The starting design is a 119-residue nanobody modelled against a DUF4398 domain-containing protein from a Porphyromonadaceae bacterium. It lies across the target's helices, making contact through all three CDR loops and part of its framework.

Target: MKKMTGLSMVLAGYFLMISCGGIDSDAKKAAELTNQSIRQSVDLELEKSQKTYHKAQALIEKHKNTKTWNEFNRLYKMYRDQEKASPEP

Starting nanobody: QVQLAETGGGLVQPGGARTLSCAASESIFNFHILGWYRQAPGKPRELVAEIILGWLPLYGDSLKGRFTISRDNAANTVNLQMNNLAPEDTALYYCNAERYRAGRWYAYWGQGTQVTVSS

A model of the two together, with the target as the first chain:
């Protein structure tokens, strides 16, 4: 905390990076890869689909056994649903 | 018309176990996402468990391995095994099925089955 006051502006940027970088970035990427794997499956690109989902799984597993899991999982679900809403009729 | 029907709810004592089943009106393999959700009074609906493309399940927050989702091919059901139930697990449990087809997402929900954990 003390290095946060002397580094207040850096910690504000650092908190944004922590909040948006590691957990948020991973959750967003995992969501994109999950939705992409489903589209590849529909297009019968089954080997590609499996590889794409494996990349999503790697990001999920990175957080699964850590204290970041609850935040990651919430953001992952949010981004998955957001991606689905993007192709509105 | 896709129909999903949940069974297995009811009153359970703390520490108890229960299996919920979701029967589908068509093959469960026609869906890309199969899941169980729950909603307690005054709370938003939350994910309990899901299977995406038949791969490893994903589980919601704080379930700590007490819940297991699976598919029963012979029965054409998606099941949720719940162990070591606690009062905080009291909720209306919903089956969910989703698929992506022709550029569109389709989502289907059951009516829900109530699980009540009380001493």
């Amino acid at each position: 905390m003390k290095k946060m006051t002397g580094l207040s502006m850096v910690l504000a940027g650092y908190f944004l990076m922590i909040s948006c970088g590691g957990i948020d970035s991973d959750a967003k990427k995992a969501a994109e890869l999950t939705n992409q794997s489903i589209r590849q499956s529909v297009d019968l690109e089954l080997e590609k689909s499996q590889k794409t989902y494996h990349k999503a799984q790697a990001l999920i597993e990175k957080h699964k056994n850590t204290k970041t899991w609850n935040e990651f999982n919430r953001l992952y679900k949010m981004y998955r649903d957001q991606e689905k809403a993007s192709p509105e009729p | 018309q896709v129909q999903l029907a949940e069974t297995g709810g009811g009153l359970v004592q703390p520490g108890g176990a229960r299996t919920l089943s979701c029967a589908a009106s068509e093959s469960i393999f026609n869906f890309h996402i199969l899941g169980w959700y729950r909603q307690a009074p005054g709370k938003p609906r939350e994910l309990v468990a899901e299977i995406i493309l038949g791969w490893l399940p994903l589980y919601g927050d704080s379930l700590k391995g007490r819940f297991t989702i699976s598919r029963d091919n012979a029965a054409n059901t998606v099941n949720l095994q719940m162990n070591n139930l606690a009062p905080e697990d009291t909720a209306l449990y919903y089956c969910n099925a989703e698929r992506y087809r022709a550029g569109r997402w389709y989502a289907y929900w059951g009516q829900g089955t109530q699980v009540t954990v009380s001493s």

Every structure and effect described here is a model's prediction, and none has been checked by experiment. Numbering runs sequentially along each chain, without an antibody scheme. Each trial mutates the best nanobody so far, called the parent.

The first trial changes Y to D at position 100 and W to Y at position 105, both in CDR3. Y100 rests on the target's R39 and V42, and W105 on its I38 and K84. Predicted binding is far worse than the parent's. No reliable pose emerges. Shrinking both aromatics probably sacrifices packing, though their effects cannot be separated here.

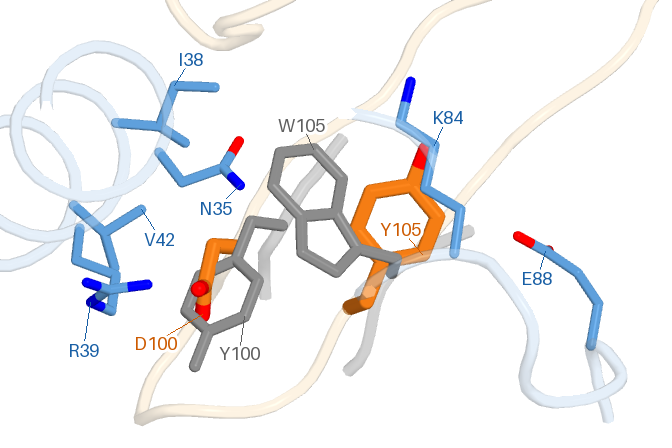
Y to D at 100 and W to Y at 105 near target I38, R39, V42 and K84, with old side chains gray, new ones orange and target residues blue. Only one of the repeated predictions is pictured each time, with dashes for its possible hydrogen bonds; the text follows the consensus of the predictions, so the two can differ.

Next comes E to Q at position 50, a CDR2 residue that forms salt bridges with the target's K77 and R80. Calculations indicate that this strongly disfavors the complex. The model cannot place the nanobody with confidence. Glutamine is similar in size but neutral, so the charge seems to be what matters.

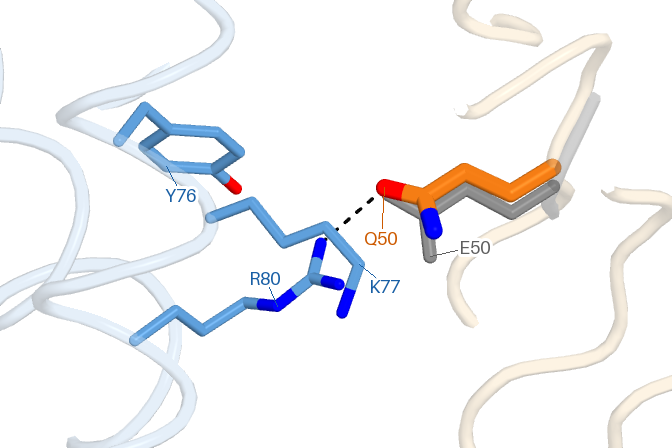
E to Q at 50, beside target K77 and R80.

In CDR1, H32 leans on the target's I38, and the third trial examines H to N at position 32. Predicted binding is enhanced, and this becomes the parent. Asparagine keeps the contact, while the nanobody's W105 gains one with target N35. A smaller residue may let the loops settle more comfortably.

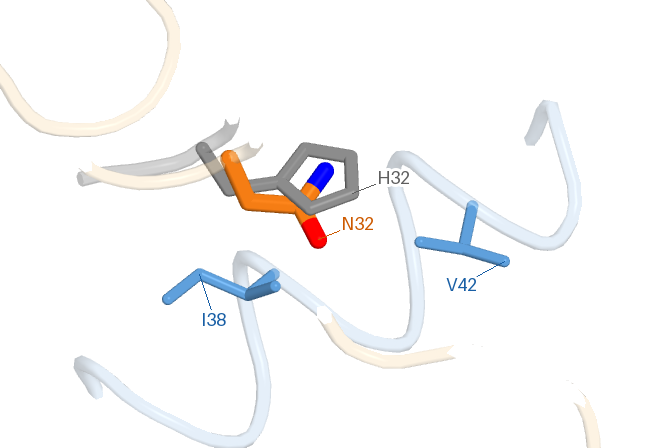
H to N at 32, near target I38 and V42.

The parent's W55, in CDR2, lies against the target's Q50 and Y53. With W to R at position 55, modelled affinity climbs sharply, and the mutation is kept. Arginine still packs on Y53 and adds hydrogen bonds to target S37 and S49. A long side chain with a polar tip plausibly suits this mix of ring and hydroxyls.

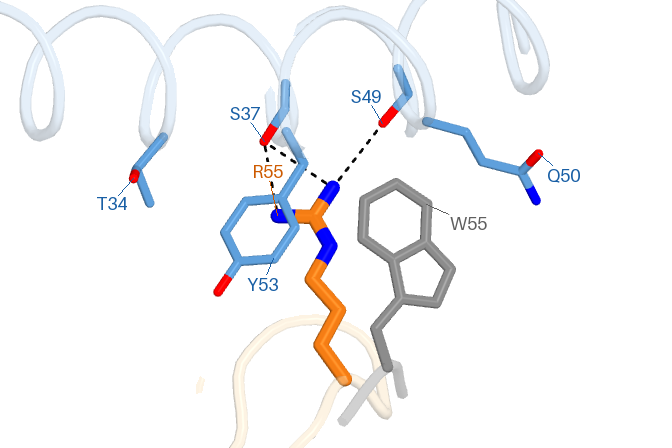
W to R at 55, among target S37, S49, Q50 and Y53.

The fifth trial tries N to Y at position 32, where asparagine touches target I38. Binding is predicted to be far weaker than the parent's. Tyrosine also reaches target V42, but the nanobody's L53 loses target S41 and its R55 loses both serine hydrogen bonds. The larger ring may nudge CDR2 out of place.

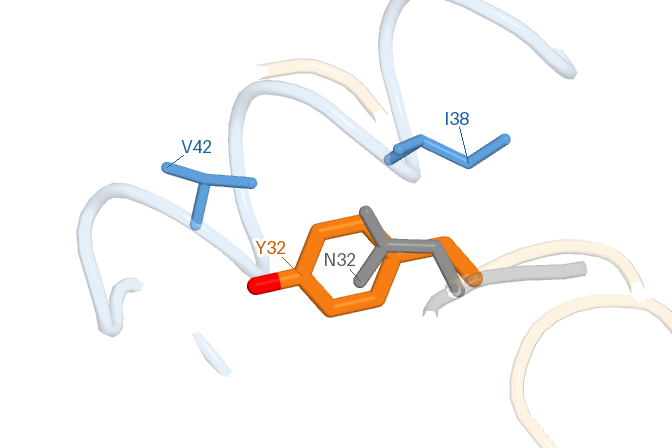
N to Y at 32, near target I38 and V42.

Y to N at position 59 replaces a CDR2 residue that only grazes the target's W69 and N73. The calculations say this disfavors the complex. Asparagine packs on target I60 and W69 and hydrogen bonds to N73, but the pose shifts and the nanobody's R55 lets go of the serines. The local gains apparently fail to repay that move.

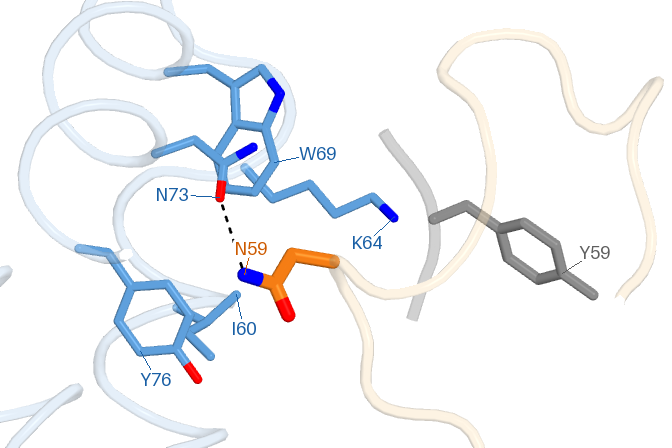
Y to N at 59 near target I60, W69 and N73, with the old binder laid onto the new pose.

The seventh trial examines E to K at position 50, whose glutamate now pairs with target R80. Predicted binding is greatly diminished. No dependable pose is found, as might be expected from a positive charge facing the target's K77 and R80.

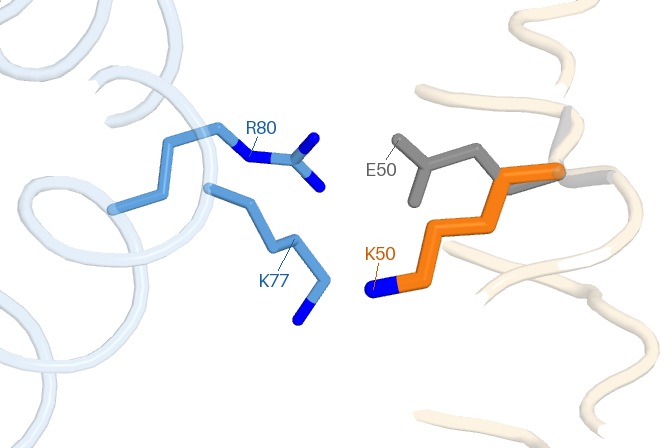
E to K at 50 near target K77 and R80, with the variant laid onto the earlier design's pose.

Two CDR2 mutations follow: L to M at position 53 and P to T at position 57. L53 sits on the target's I38 and S41, while P57 has no lasting contact. Computed affinity climbs, and both are carried forward. Methionine packs on target S37 and I38, and threonine brushes K64. The nanobody's R55 trades the serines for target Q50, its I52 moves from I38 to R80, and its L58 gains W69. Added flexibility may let the loop reseat, but neither mutation can be credited alone.

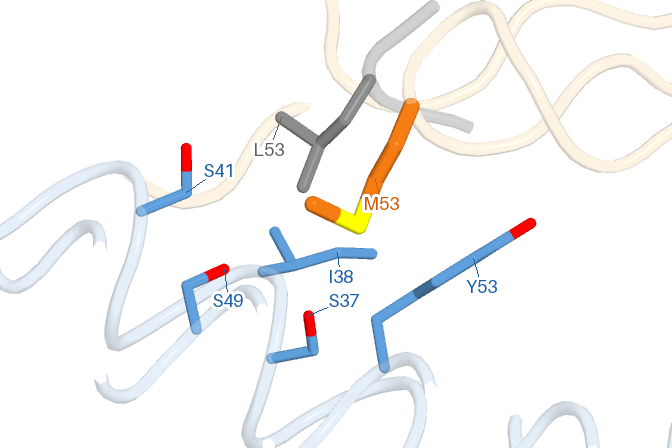
L to M at 53, near target S37, I38 and S41.

The ninth trial pairs E to N at position 98 with Y to E at position 100. E98 makes a salt bridge with target K84, and Y100 covers R39 and V42. Predicted binding falls far below the parent's. The complex has no trustworthy pose, which could reflect the missing charge at 98, the missing ring at 100, or both.

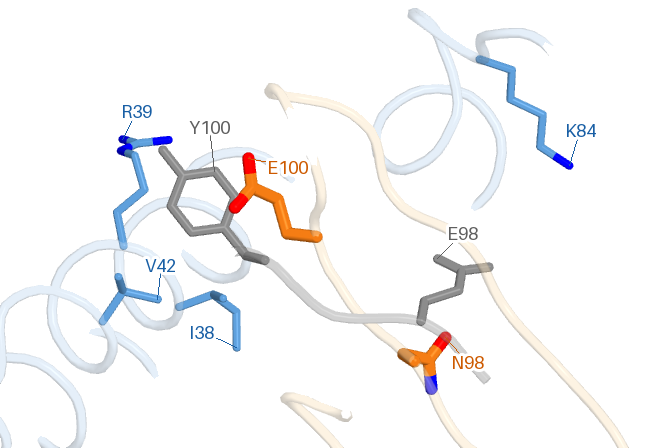
E to N at 98 and Y to E at 100, near target R39, V42 and K84.

T to S at position 57 alters a residue that just skims target K64. Calculations indicate a roughly neutral effect, and the parent stays. Serine makes no consistent contact, suggesting that threonine's methyl group contributes little.

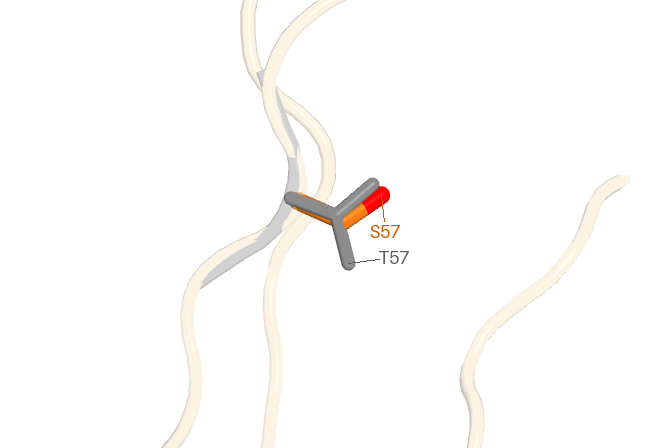
T to S at 57, with no target residue close enough to draw.

Now W to Y at position 105 is examined alone, where tryptophan packs on the target's N35, I38 and K84. Modelled binding is sharply reduced. The pose shifts, and tyrosine touches more of the target, with hydrogen bonds to N35, R39 and A85. However, the nanobody's L47, I52 and L58 lose their packing on target K77, R80 and Y76, respectively. The larger ring may keep the whole interface aligned.

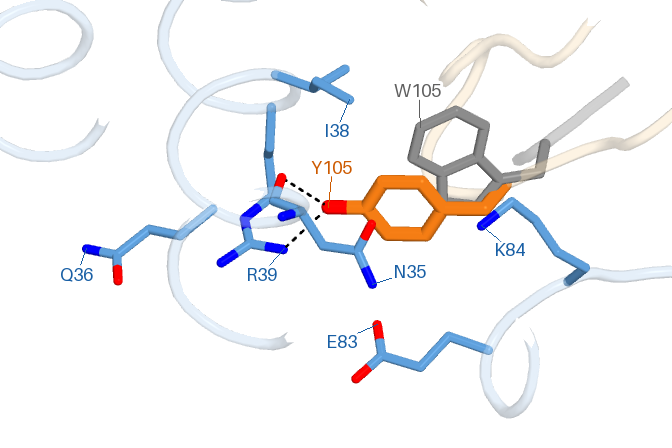
W to Y at 105, near target N35, I38, R39 and K84.

L56, in CDR2, makes only glancing contact with the target's Y53, I60 and Y76. With L to I at position 56, predicted affinity drops steeply. Isoleucine packs on Y53, while the nanobody's R55 loses both that residue and Q50. Branching near the backbone may disturb the neighboring arginine.

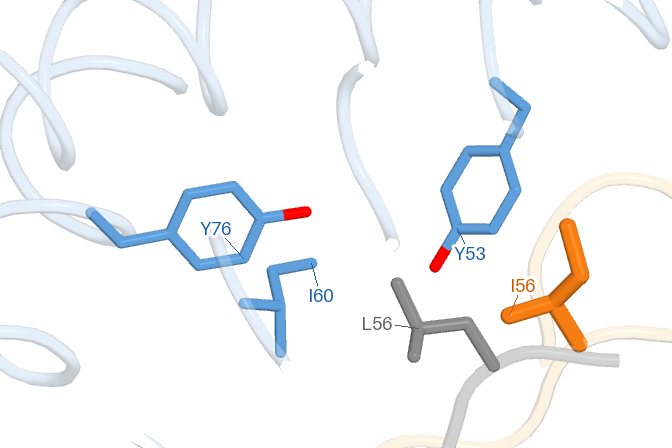
L to I at 56, near target Y53, I60 and Y76.

The thirteenth trial combines I to L at position 33, a CDR1 contact with target I38, and E to N at position 50, the partner of target R80. Binding is computed to be much worse than the parent's. The placement becomes uncertain. Losing the charge at 50 could explain this, as before, leaving the leucine's effect unknown.

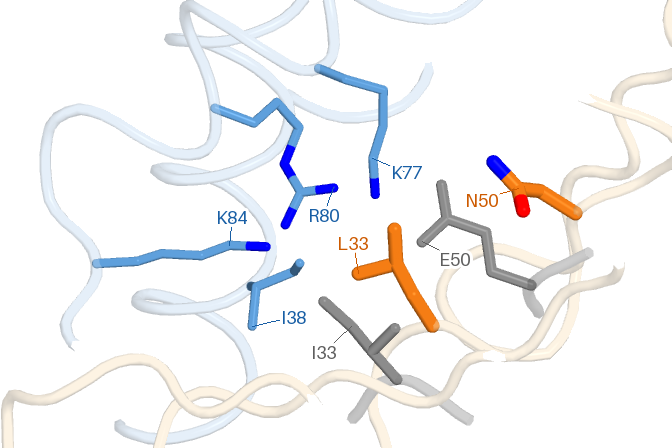
I to L at 33 and E to N at 50, near target I38, K77 and R80.

Next are R to P at position 55 and Y to D at position 59. R55 engages the target's Q50 and Y53, and Y59 hydrogen bonds to N73 through its backbone. Calculations indicate that the pair strongly disfavors binding. In a shifted pose, proline only grazes target Q50 and aspartate K64, while the nanobody's Y37 loses K77. Proline lacks arginine's reach, but either mutation may be responsible.

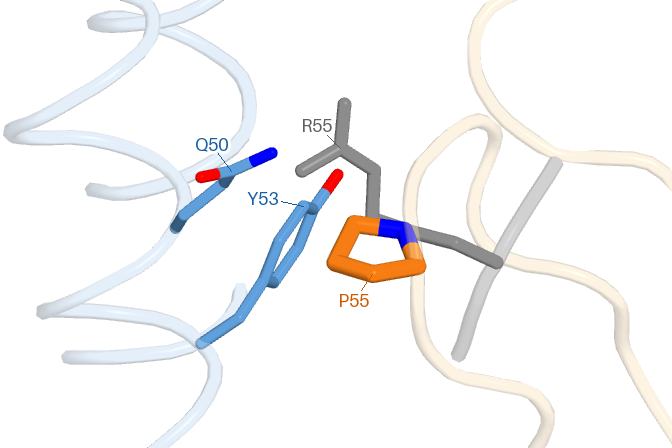
R to P at 55 near target Q50 and Y53, with the old binder laid onto the new pose.

The fifteenth trial examines I to L at position 52 with L to N at position 58. In CDR2, I52 lies on target R80, and L58 on W69 and Y76. Predicted binding is much diminished. The pose moves, both new residues hardly reach the target, and the nanobody's R55 loses its contacts. A polar amide is probably a poor match for the aromatic patch, though position 52 may contribute.

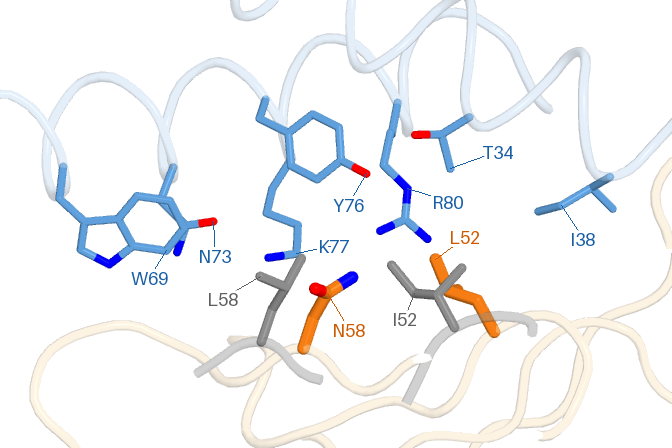
I to L at 52 and L to N at 58, near target W69, Y76 and R80.

L to D at position 56 comes with Y to Q at position 100. The leucine skims target Y53, I60 and Y76, and the tyrosine covers R39 and V42. Modelled affinity falls a long way. Aspartate packs on target Y53 and hydrogen bonds to Q57, while glutamine keeps R39 but loses V42. Reduced nonpolar packing at either site could be the cause.

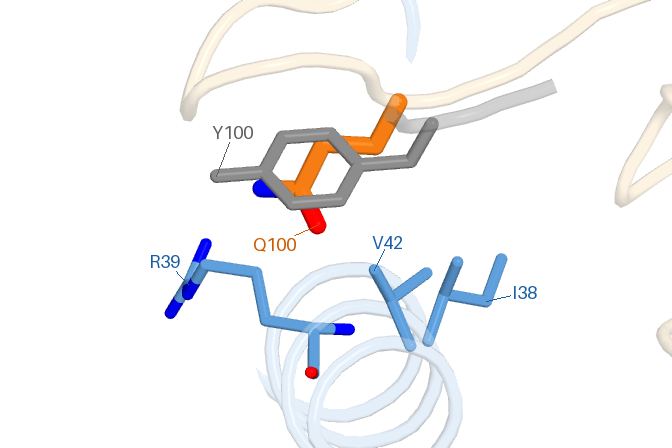
Y to Q at 100, near target R39 and V42.

L to F at position 56 again replaces the leucine lightly touching target Y53, I60 and Y76. Predicted binding is far poorer than the parent's. Phenylalanine packs on Y53 and I60, and the nanobody's R55 loses its hydrogen bond to Q50. Every replacement here presses on Y53, so firmer contact may unsettle the loop, although the contacts alone do not explain so large a drop.

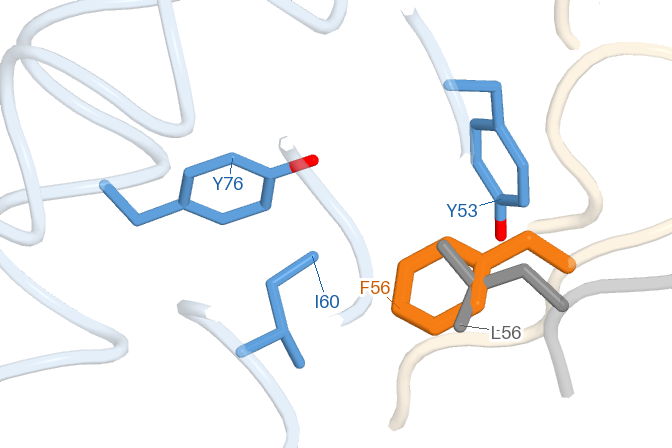
L to F at 56, near target Y53, I60 and Y76.

The best design comes from the eighth trial and carries H to N at 32, L to M at 53, W to R at 55 and P to T at 57. It is predicted to bind far better than the start, with a confidently modelled interface.

Final nanobody: QVQLAETGGGLVQPGGARTLSCAASESIFNFNILGWYRQAPGKPRELVAEIIMGRLTLYGDSLKGRFTISRDNAANTVNLQMNNLAPEDTALYYCNAERYRAGRWYAYWGQGTQVTVSS

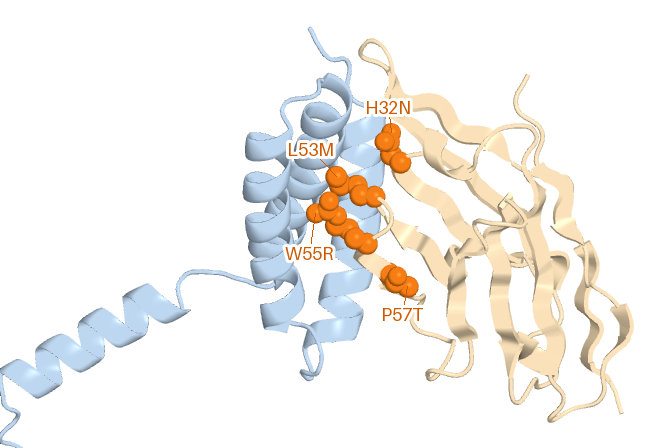
The final complex, with the target pale blue, the binder pale orange and side chains that differ from the start as orange spheres.

For this target, the predictions favor a negative charge at binder position 50 facing R80, arginine at 55 beside Q50 and Y53, and tryptophan at 105 over N35, I38 and K84. They prefer a compact residue at 32, leucine at 56 and tyrosine at 59, while 57 accepts threonine or serine. Evidence from paired mutations is less certain, but supports nonpolar residues at 33 and 53 around target I38, isoleucine at 52 on R80, leucine at 58 on W69 and Y76, glutamate at 98 opposite K84, and an aromatic ring at 100 over R39 and V42. The changes to avoid are neutralizing or reversing the charge at 50, adding bulk at 32, shrinking the CDR3 aromatics, and gaining local contacts at the expense of the rest of the interface.